The target is the SPP1 gp7 family phage head morphogenesis protein from Ligilactobacillus ruminis.

Target sequence: MPTLPAHPNCRCALSAYWKDEKSNVEVARLKRKKNTEKRVTINKEKQRKLIAEFRKNGGKVWQDAEAEAYLKKKGANAIVLSEDLIALKNKPTISEVLEELYHVKQFRDGKIDLTNVSRYKAEIEAQNYLLSVKNLYNIPKEEILETKANLQYWKERLKNEKNRNY

Starting minibinder sequence: MSEMTPAERARRRREIIEILIKELKKLIKELRKNGGASPEEILSNPRVRQLIDPIIFLLVFGRKEEEPASQ

Predicted structure:
Amino acid sequence: MPTLPAHPNCRCALSAYWKDEKSNVEVARLKRKKNTEKRVTINKEKQRKLIAEFRKNGGKVWQDAEAEAYLKKKGANAIVLSEDLIALKNKPTISEVLEELYHVKQFRDGKIDLTNVSRYKAEIEAQNYLLSVKNLYNIPKEEILETKANLQYWKERLKNEKNRNY
Amino acid sequence: MSEMTPAERARRRREIIEILIKELKKLIKELRKNGGASPEEILSNPRVRQLIDPIIFLLVFGRKEEEPASQ
């Protein structure tokens, strides 16, 4: 039980990191967010090409100021509302578009249900997909770092949920 | 590219709600076809709840932004 005194005036010693897994993920996200202040959004033509197959098959995209307000309320960068409807920010990154299209596939495959375990597994699968296609789509390094952080976050949520349930 | 007027925003809002309702009706039809899902089973379905939530959001959001024209 010995404890070492933290440096009292260091910002890293603010002890906001008091063994709280949320705090560690939050620090990584804040560092990533600072880097994404120069975040690369995809232009309209590239966005249209990525979404073209979805729209050809009857898919619709909700992508206006009200969609952004809804996304902010839900704490999400994008949402699959059904196999034929997604909500996106007005200027998404390539990872945001690719991830939501992957979630559409998961919806179509019946992988999304109400249980937290199933949802966390689906999110993990989506992050692994993004990592697997990072070179194919030339995904920026900052987005890859975010994907890796999100992967770890969902793995922690899955681990915590399994412990809670039993 | 121009900013939308309040009337244009309201029209688009109604279009999105219509899409959500159409998707909801489609999903409910599928759930009933698969063995006659009860109303409670339909309302508890996570895909159904995913569609209802934004409809309510948009109805509340629209009420706050739209003031009825003078009657």

All structures here are computed, so every effect on binding is a prediction rather than a measurement.

## Round 1: L51K

The starting design is the first reference. L51K replaces a leucine in the binder's helix 3 that grazes target Leu81 and Ser82. The substitution is predicted to diminish binding and is dropped. Lys51 grazes the same residues, but the binder shifts and its Lys26 loses a salt bridge to target Glu83. A charge may sit poorly beside the target's leucine.

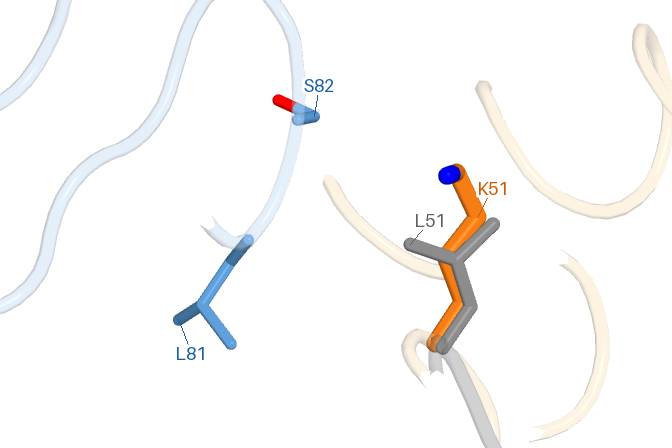
L51K near target Leu81 and Ser82, with the old binder overlaid on the new pose (old side chain gray, new orange, target blue). The close-ups each come from a single predicted structure, whose polar contacts are dashed; the text follows the consensus of the predictions, so the two can differ.

## Round 2: L20W, P46Y, F57Y

Binder Leu20, in helix 1, rests against target Leu85. In helix 3, Pro46 meets target Leu114, and Phe57 covers target Ala69, Tyr70 and Lys73. Together, L20W, P46Y and F57Y are predicted to be severely damaging, and the reference stands. No reliable binding arrangement emerges. Larger side chains may crowd the interface, but none can be blamed individually.

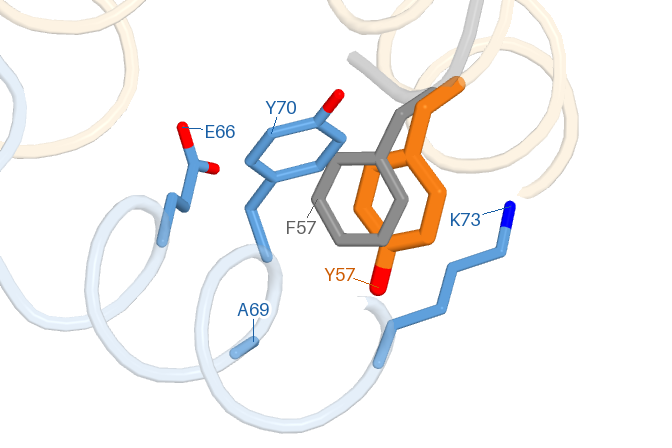
F57Y overlaid on the earlier pose, beside target Ala69, Tyr70 and Lys73.

## Round 3: R13E, R47E, P54N

R13E reverses a helix 1 charge paired with target Glu66, R47E reverses one near target Glu83 and Phe107, and P54N replaces a proline against target Trp62 and Tyr70. The set is predicted to be very harmful and is discarded. Again the binder has no dependable placement. Charge repulsion and a polar amide against aromatic rings are both possible causes.

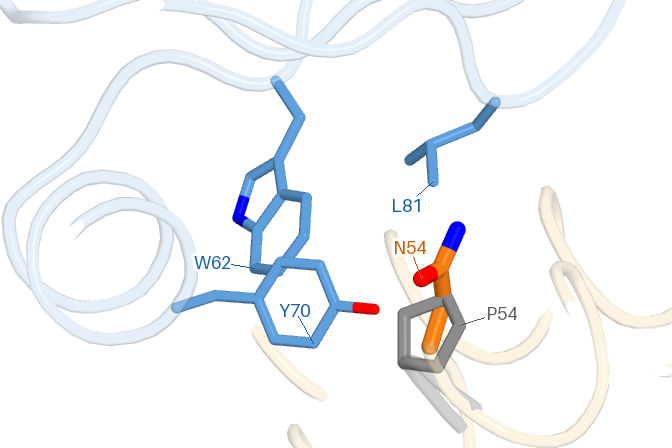
P54N overlaid on the earlier pose, beside target Trp62, Tyr70 and Leu81.

## Round 4: R47Y, F61E

In helix 3, binder Arg47 only brushes target Glu83 and Phe107, while Phe61 lies against target Glu66. R47Y with F61E is predicted to boost binding, giving a new reference.

The binder shifts, and Tyr47 contacts target His7, Trp18, Phe107 and Leu114 while hydrogen-bonding to the backbone of target His7 and Asp113. This likely outweighs placing binder Glu61 near the similarly charged target Glu66, though neither substitution is tested alone.

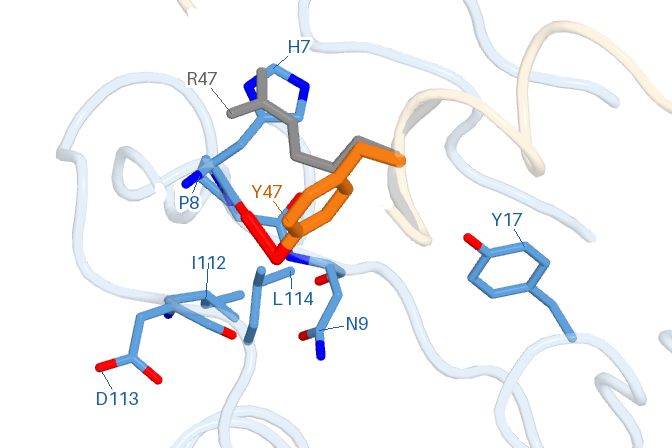
R47Y near target His7, Asp113 and Leu114, with the old binder overlaid on the new pose.

## Round 5: M1Q, E23R, P54A

Binder Met1 has no stable partner, Glu23 hydrogen-bonds to target Ser82 near Asp84, and Pro54 touches target Trp62 and Tyr70. M1Q, E23R and P54A are predicted to be tolerated, without a gain that would change the reference. Arg23 trades its hydrogen bond for a salt bridge to target Glu83, and Ala54 keeps only target Tyr70. Gains and losses may cancel.

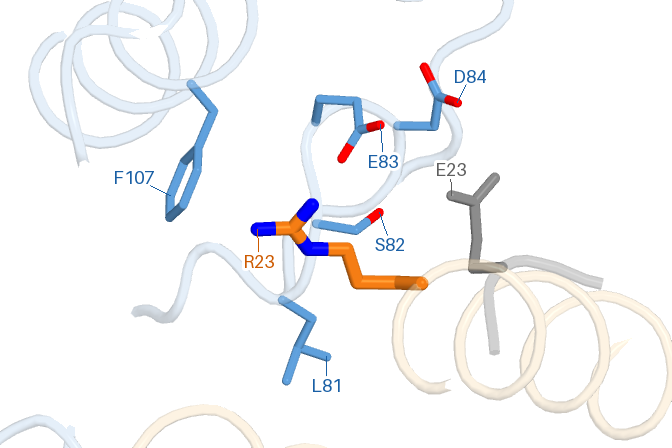
E23R beside target Ser82, Glu83 and Asp84.

## Round 6: E23D, L58P

E23D shortens the binder acid bonded to target Ser82, and L58P replaces a helix 3 leucine lying on target Trp62 and Glu66. The pair is predicted to diminish binding sharply and is rejected. Asp23 retains the hydrogen bond, whereas Pro58 makes no lasting contact. Proline is the likelier culprit, since it removes hydrophobic packing and lacks the backbone NH that supports a helix.

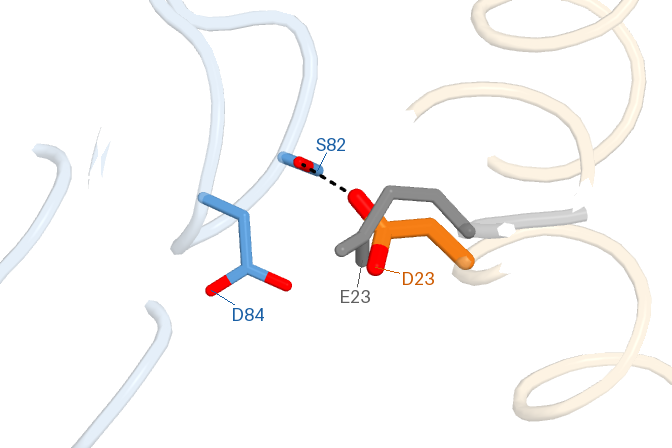
E23D beside target Ser82 and Asp84.

## Round 7: R13K, F57I

Binder Arg13 pairs with target Glu66, and Phe57 spans target Ala69, Tyr70 and Lys73. R13K with F57I is predicted to be harmful, so the reference stays. Lys13 preserves the salt bridge, while Ile57 meets target Glu66 and Tyr70 in a shifted pose. A branched side chain probably covers this target helix less well than a flat ring.

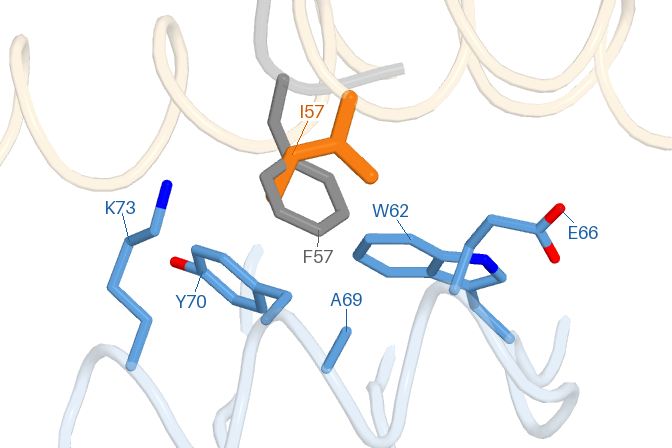
F57I among target Glu66, Ala69, Tyr70 and Lys73.

## Round 8: D53V

D53V removes the helix 3 aspartate that forms a salt bridge with target Lys74. This single substitution is predicted to be highly damaging and is not kept. Val53 touches target Tyr70 instead, and binder Pro46 loses target Trp18. A small hydrophobic contact apparently cannot replace the charge pair.

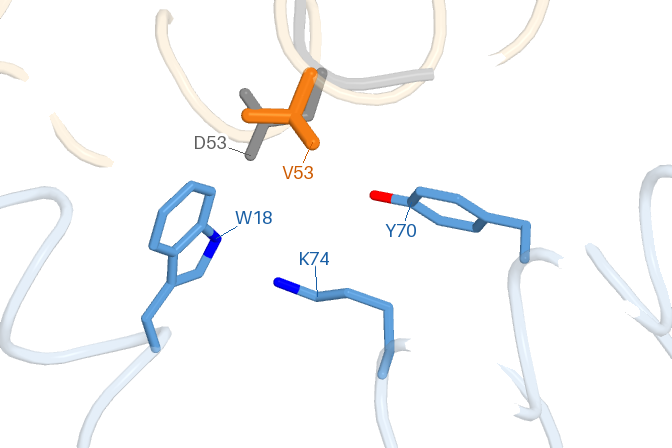
D53V with target Trp18, Tyr70 and Lys74.

## Round 9: E23D

E23D now comes alone, at the binder glutamate that bonds to target Ser82 near Asp84. It is predicted to be advantageous and joins the reference.

Asp23 keeps the same partners, but binder Ile16 gains target Leu85 and binder Lys22 forms a salt bridge with target Asp84. The shorter side chain may let helix 1 settle more snugly. This result also points to L58P as the source of the loss in round 6.

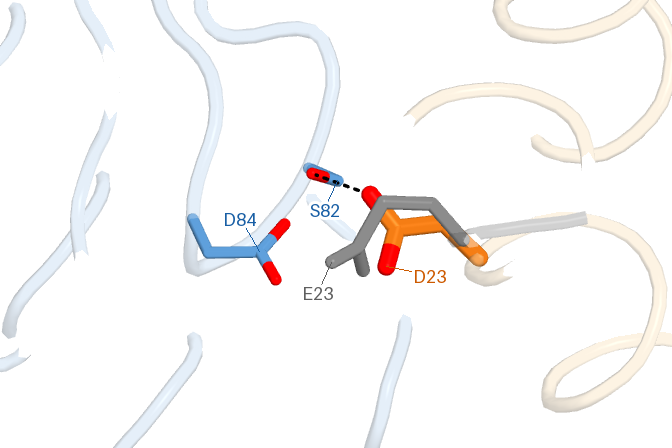
E23D with target Ser82 and Asp84.

## Round 10: R12E, K22L

In helix 1, binder Arg12 skims target Asp64 and Lys22 pairs with target Asp84. R12E with K22L is predicted to be harmless but no better, and is not adopted. Glu12 forms a salt bridge with target Lys60, though close to the acidic Asp64. Leu22 loses contact, but binder Lys26 picks up target Asp84, perhaps compensating.

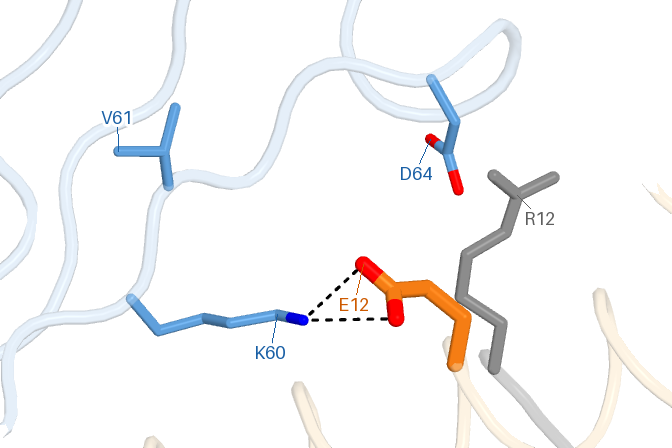
R12E near target Lys60, Val61 and Asp64.

## Round 11: D23E, N45S, Q50N

Binder Asp23 bonds to target Ser82, loop residue Asn45 touches target Leu114, and Gln50 hydrogen-bonds to the backbone of target Val80 and Leu81. Combining D23E, N45S and Q50N is predicted to diminish binding, and the reference holds.

Glu23 lacks the hydrogen bond, Ser45 hardly reaches its partner, and Asn50 retains only the bond to target Val80. Undoing round 9 probably contributes, and the two shortened side chains may add to the cost.

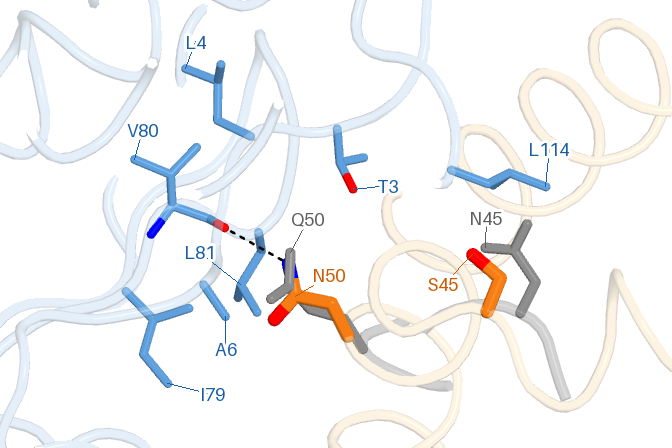
Q50N and N45S with target Val80, Leu81 and Leu114.

## Round 12: L27D

L27D changes a helix 1 leucine with no consistent target contact. It is predicted to be tolerated, leaving the reference unchanged. Asp27 also finds no partner, which may explain why such different chemistry matters so little.

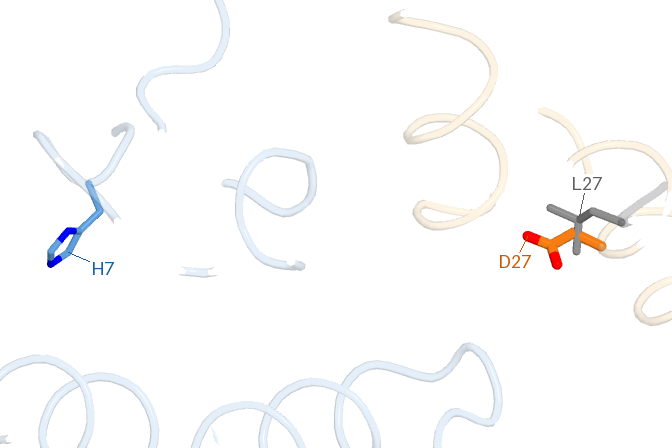
L27D with target His7.

## Round 13: R12N, P54A

Binder Arg12 lightly touches target Asp64, and Pro54 sits against target Tyr70. R12N with P54A is predicted to be neutral and is not carried forward. Asn12 hydrogen-bonds to target Lys60 and Asp64, Ala54 keeps the tyrosine contact, and binder Ile19 loses target Leu85. The new hydrogen bonds may add little because they compete with water.

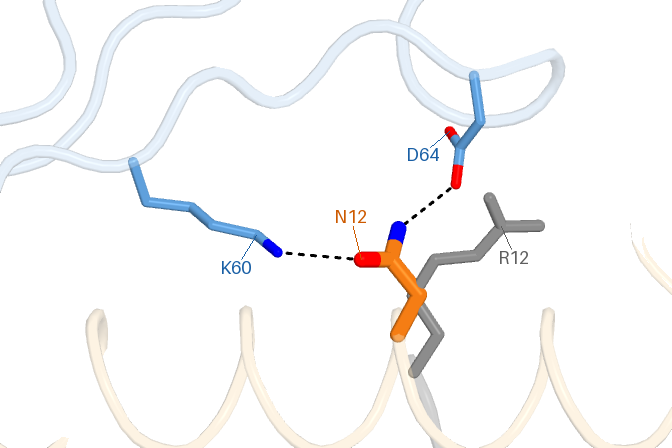
R12N beside target Lys60 and Asp64.

## Round 14: F57V

F57V removes the binder ring that covers target Ala69, Tyr70 and Lys73. The substitution is predicted to be damaging and is set aside. Val57 reaches only the tyrosine. This isolated change supports the inference from round 7 that the site needs a broad side chain.

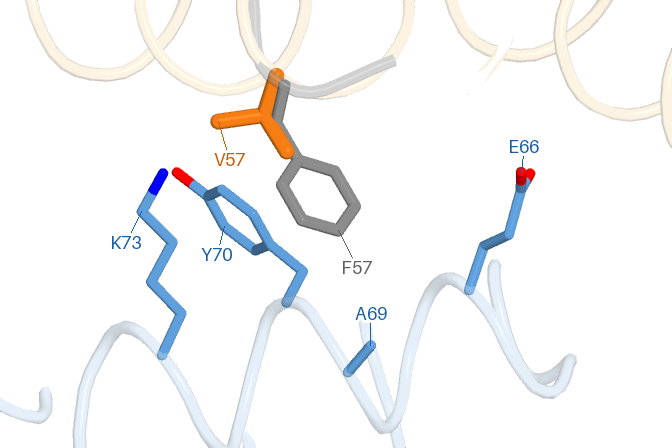
F57V facing target Ala69, Tyr70 and Lys73.

## Round 15: P54Y

P54Y puts a large ring where binder Pro54 meets target Tyr70. It is predicted to be very harmful and is discarded. Tyr54 contacts target Trp62, Tyr70 and Leu81, but binder Ile16 and Ile19 both lose target Leu85. The ring may act as a wedge, gaining local contacts at the expense of helix 1.

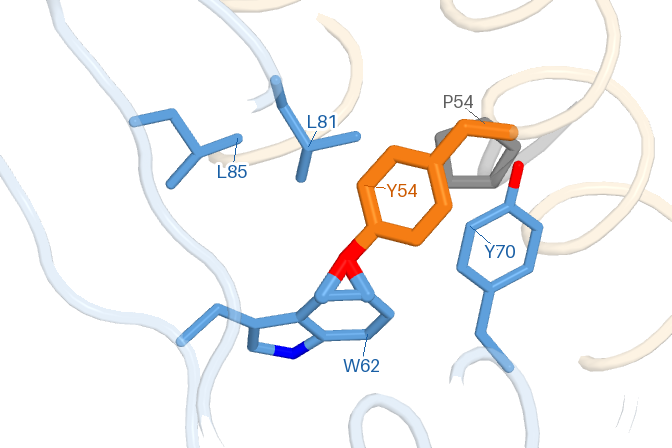
P54Y among target Trp62, Tyr70, Leu81 and Leu85.

## Round 16: Q50E, P54A, P68R

Binder Gln50 bonds to the backbone of target Val80 and Leu81, Pro54 touches target Tyr70, and Pro68 has no regular partner. Q50E, P54A and P68R together are predicted to be helpful, and all enter the reference.

Glu50 forms a salt bridge with target Lys74, hydrogen-bonds to target Tyr70, and lies against target Tyr17, Ile79 and Leu81. Ala54 adds a backbone hydrogen bond to target Tyr70, while Arg68 stays unengaged. Since P54A appeared in two neutral combinations, Glu50 is the likeliest contributor, possibly helped by the alanine.

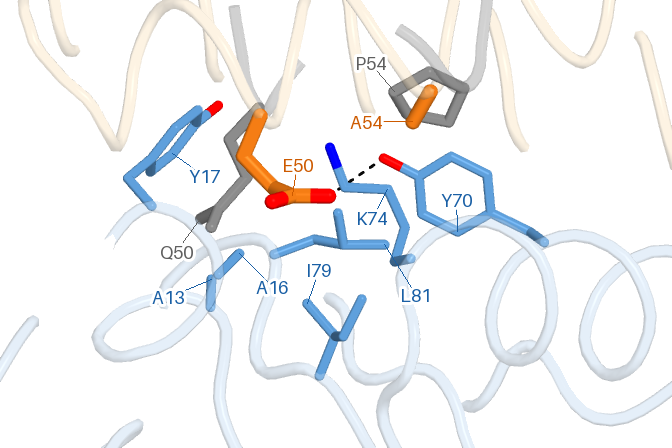
Q50E and P54A with target Tyr17, Tyr70, Lys74, Ile79 and Leu81.

## Round 17: R49K

R49K replaces a helix 3 arginine leaning on target Tyr17. It is predicted to be harmless, and the reference is retained. Lys49 loses that contact and binder Glu50 loses target Ile79, suggesting that neither interaction is essential.

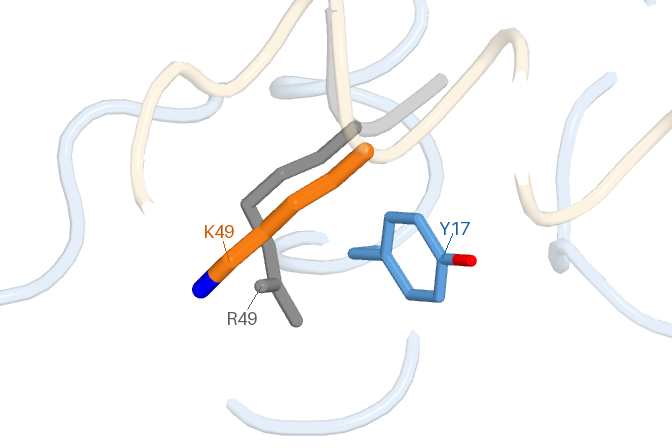
R49K near target Tyr17.

## Round 18: E30I, R49K

E30I alters a helix 1 residue without a stable partner, while R49K again replaces the arginine on target Tyr17. The pair is predicted to be tolerated but brings no gain and is left out. Neither new side chain holds onto the target. Binder Leu27 gains target Leu114, apparently to little effect.

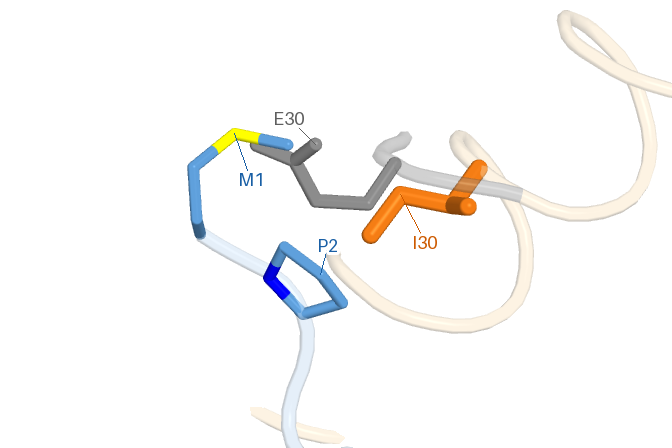
E30I with target Met1 and Pro2.

## Round 19: E41L, P46I, R49M

Binder Glu41, in helix 2, makes no lasting contact, while Pro46 grazes target Tyr17 and Arg49 rests on it. E41L, P46I and R49M are predicted to diminish binding and are dropped. The binder shifts, Ile46 meets target Arg119, and Leu41 and Met49 are unengaged. Losing the arginine's contact was tolerated before, so the contacts do not clearly explain this result.

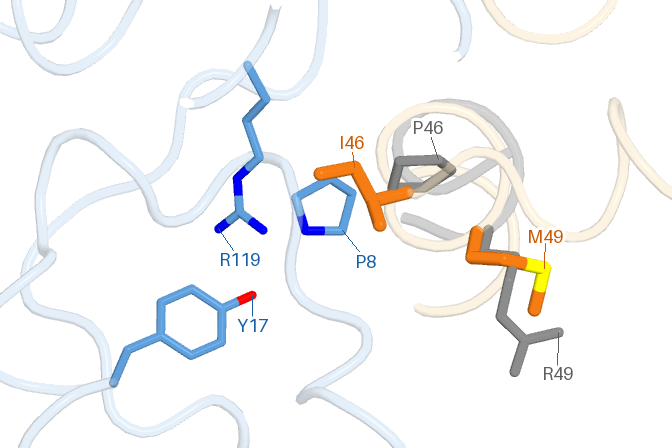
P46I and R49M with target Pro8, Tyr17 and Arg119.

## The final design and what the target favors

The best design is the reference from round 16, carrying E23D, R47Y, Q50E, P54A, F61E and P68R. It is predicted to bind far better than the starting design.

Final sequence: MSEMTPAERARRRREIIEILIKDLKKLIKELRKNGGASPEEILSNPYVRELIDAIIFLLVEGRKEEERASQ

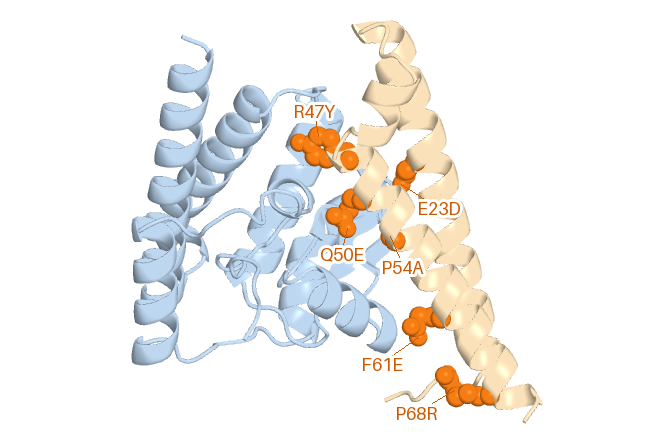
The final complex, with the target pale blue, the binder pale orange and side chains that differ from the start as orange spheres.

The predictions favor a hydrophobic core shared by two binder helices. Ile16, Ile19 and Leu20 gather around target Leu85, Leu58 lies on target Trp62, and the broad ring of Phe57 covers target Ala69, Tyr70 and Lys73. Tyrosine appears to suit binder position 47, where it finally rests against target Leu14, Phe107 and Ile112. Position 54 does best with a small residue such as alanine or proline.

Around this core, the models favor acids at binder positions 50 and 53 to pair with target Lys74, and a short aspartate at 23 to bond with target Ser82. Binder positions 12, 27, 30 and 49 look more permissive. The changes to avoid are bulk at 54, smaller branched residues at 57, proline at 58, lysine at 51 and loss of the acid at 53.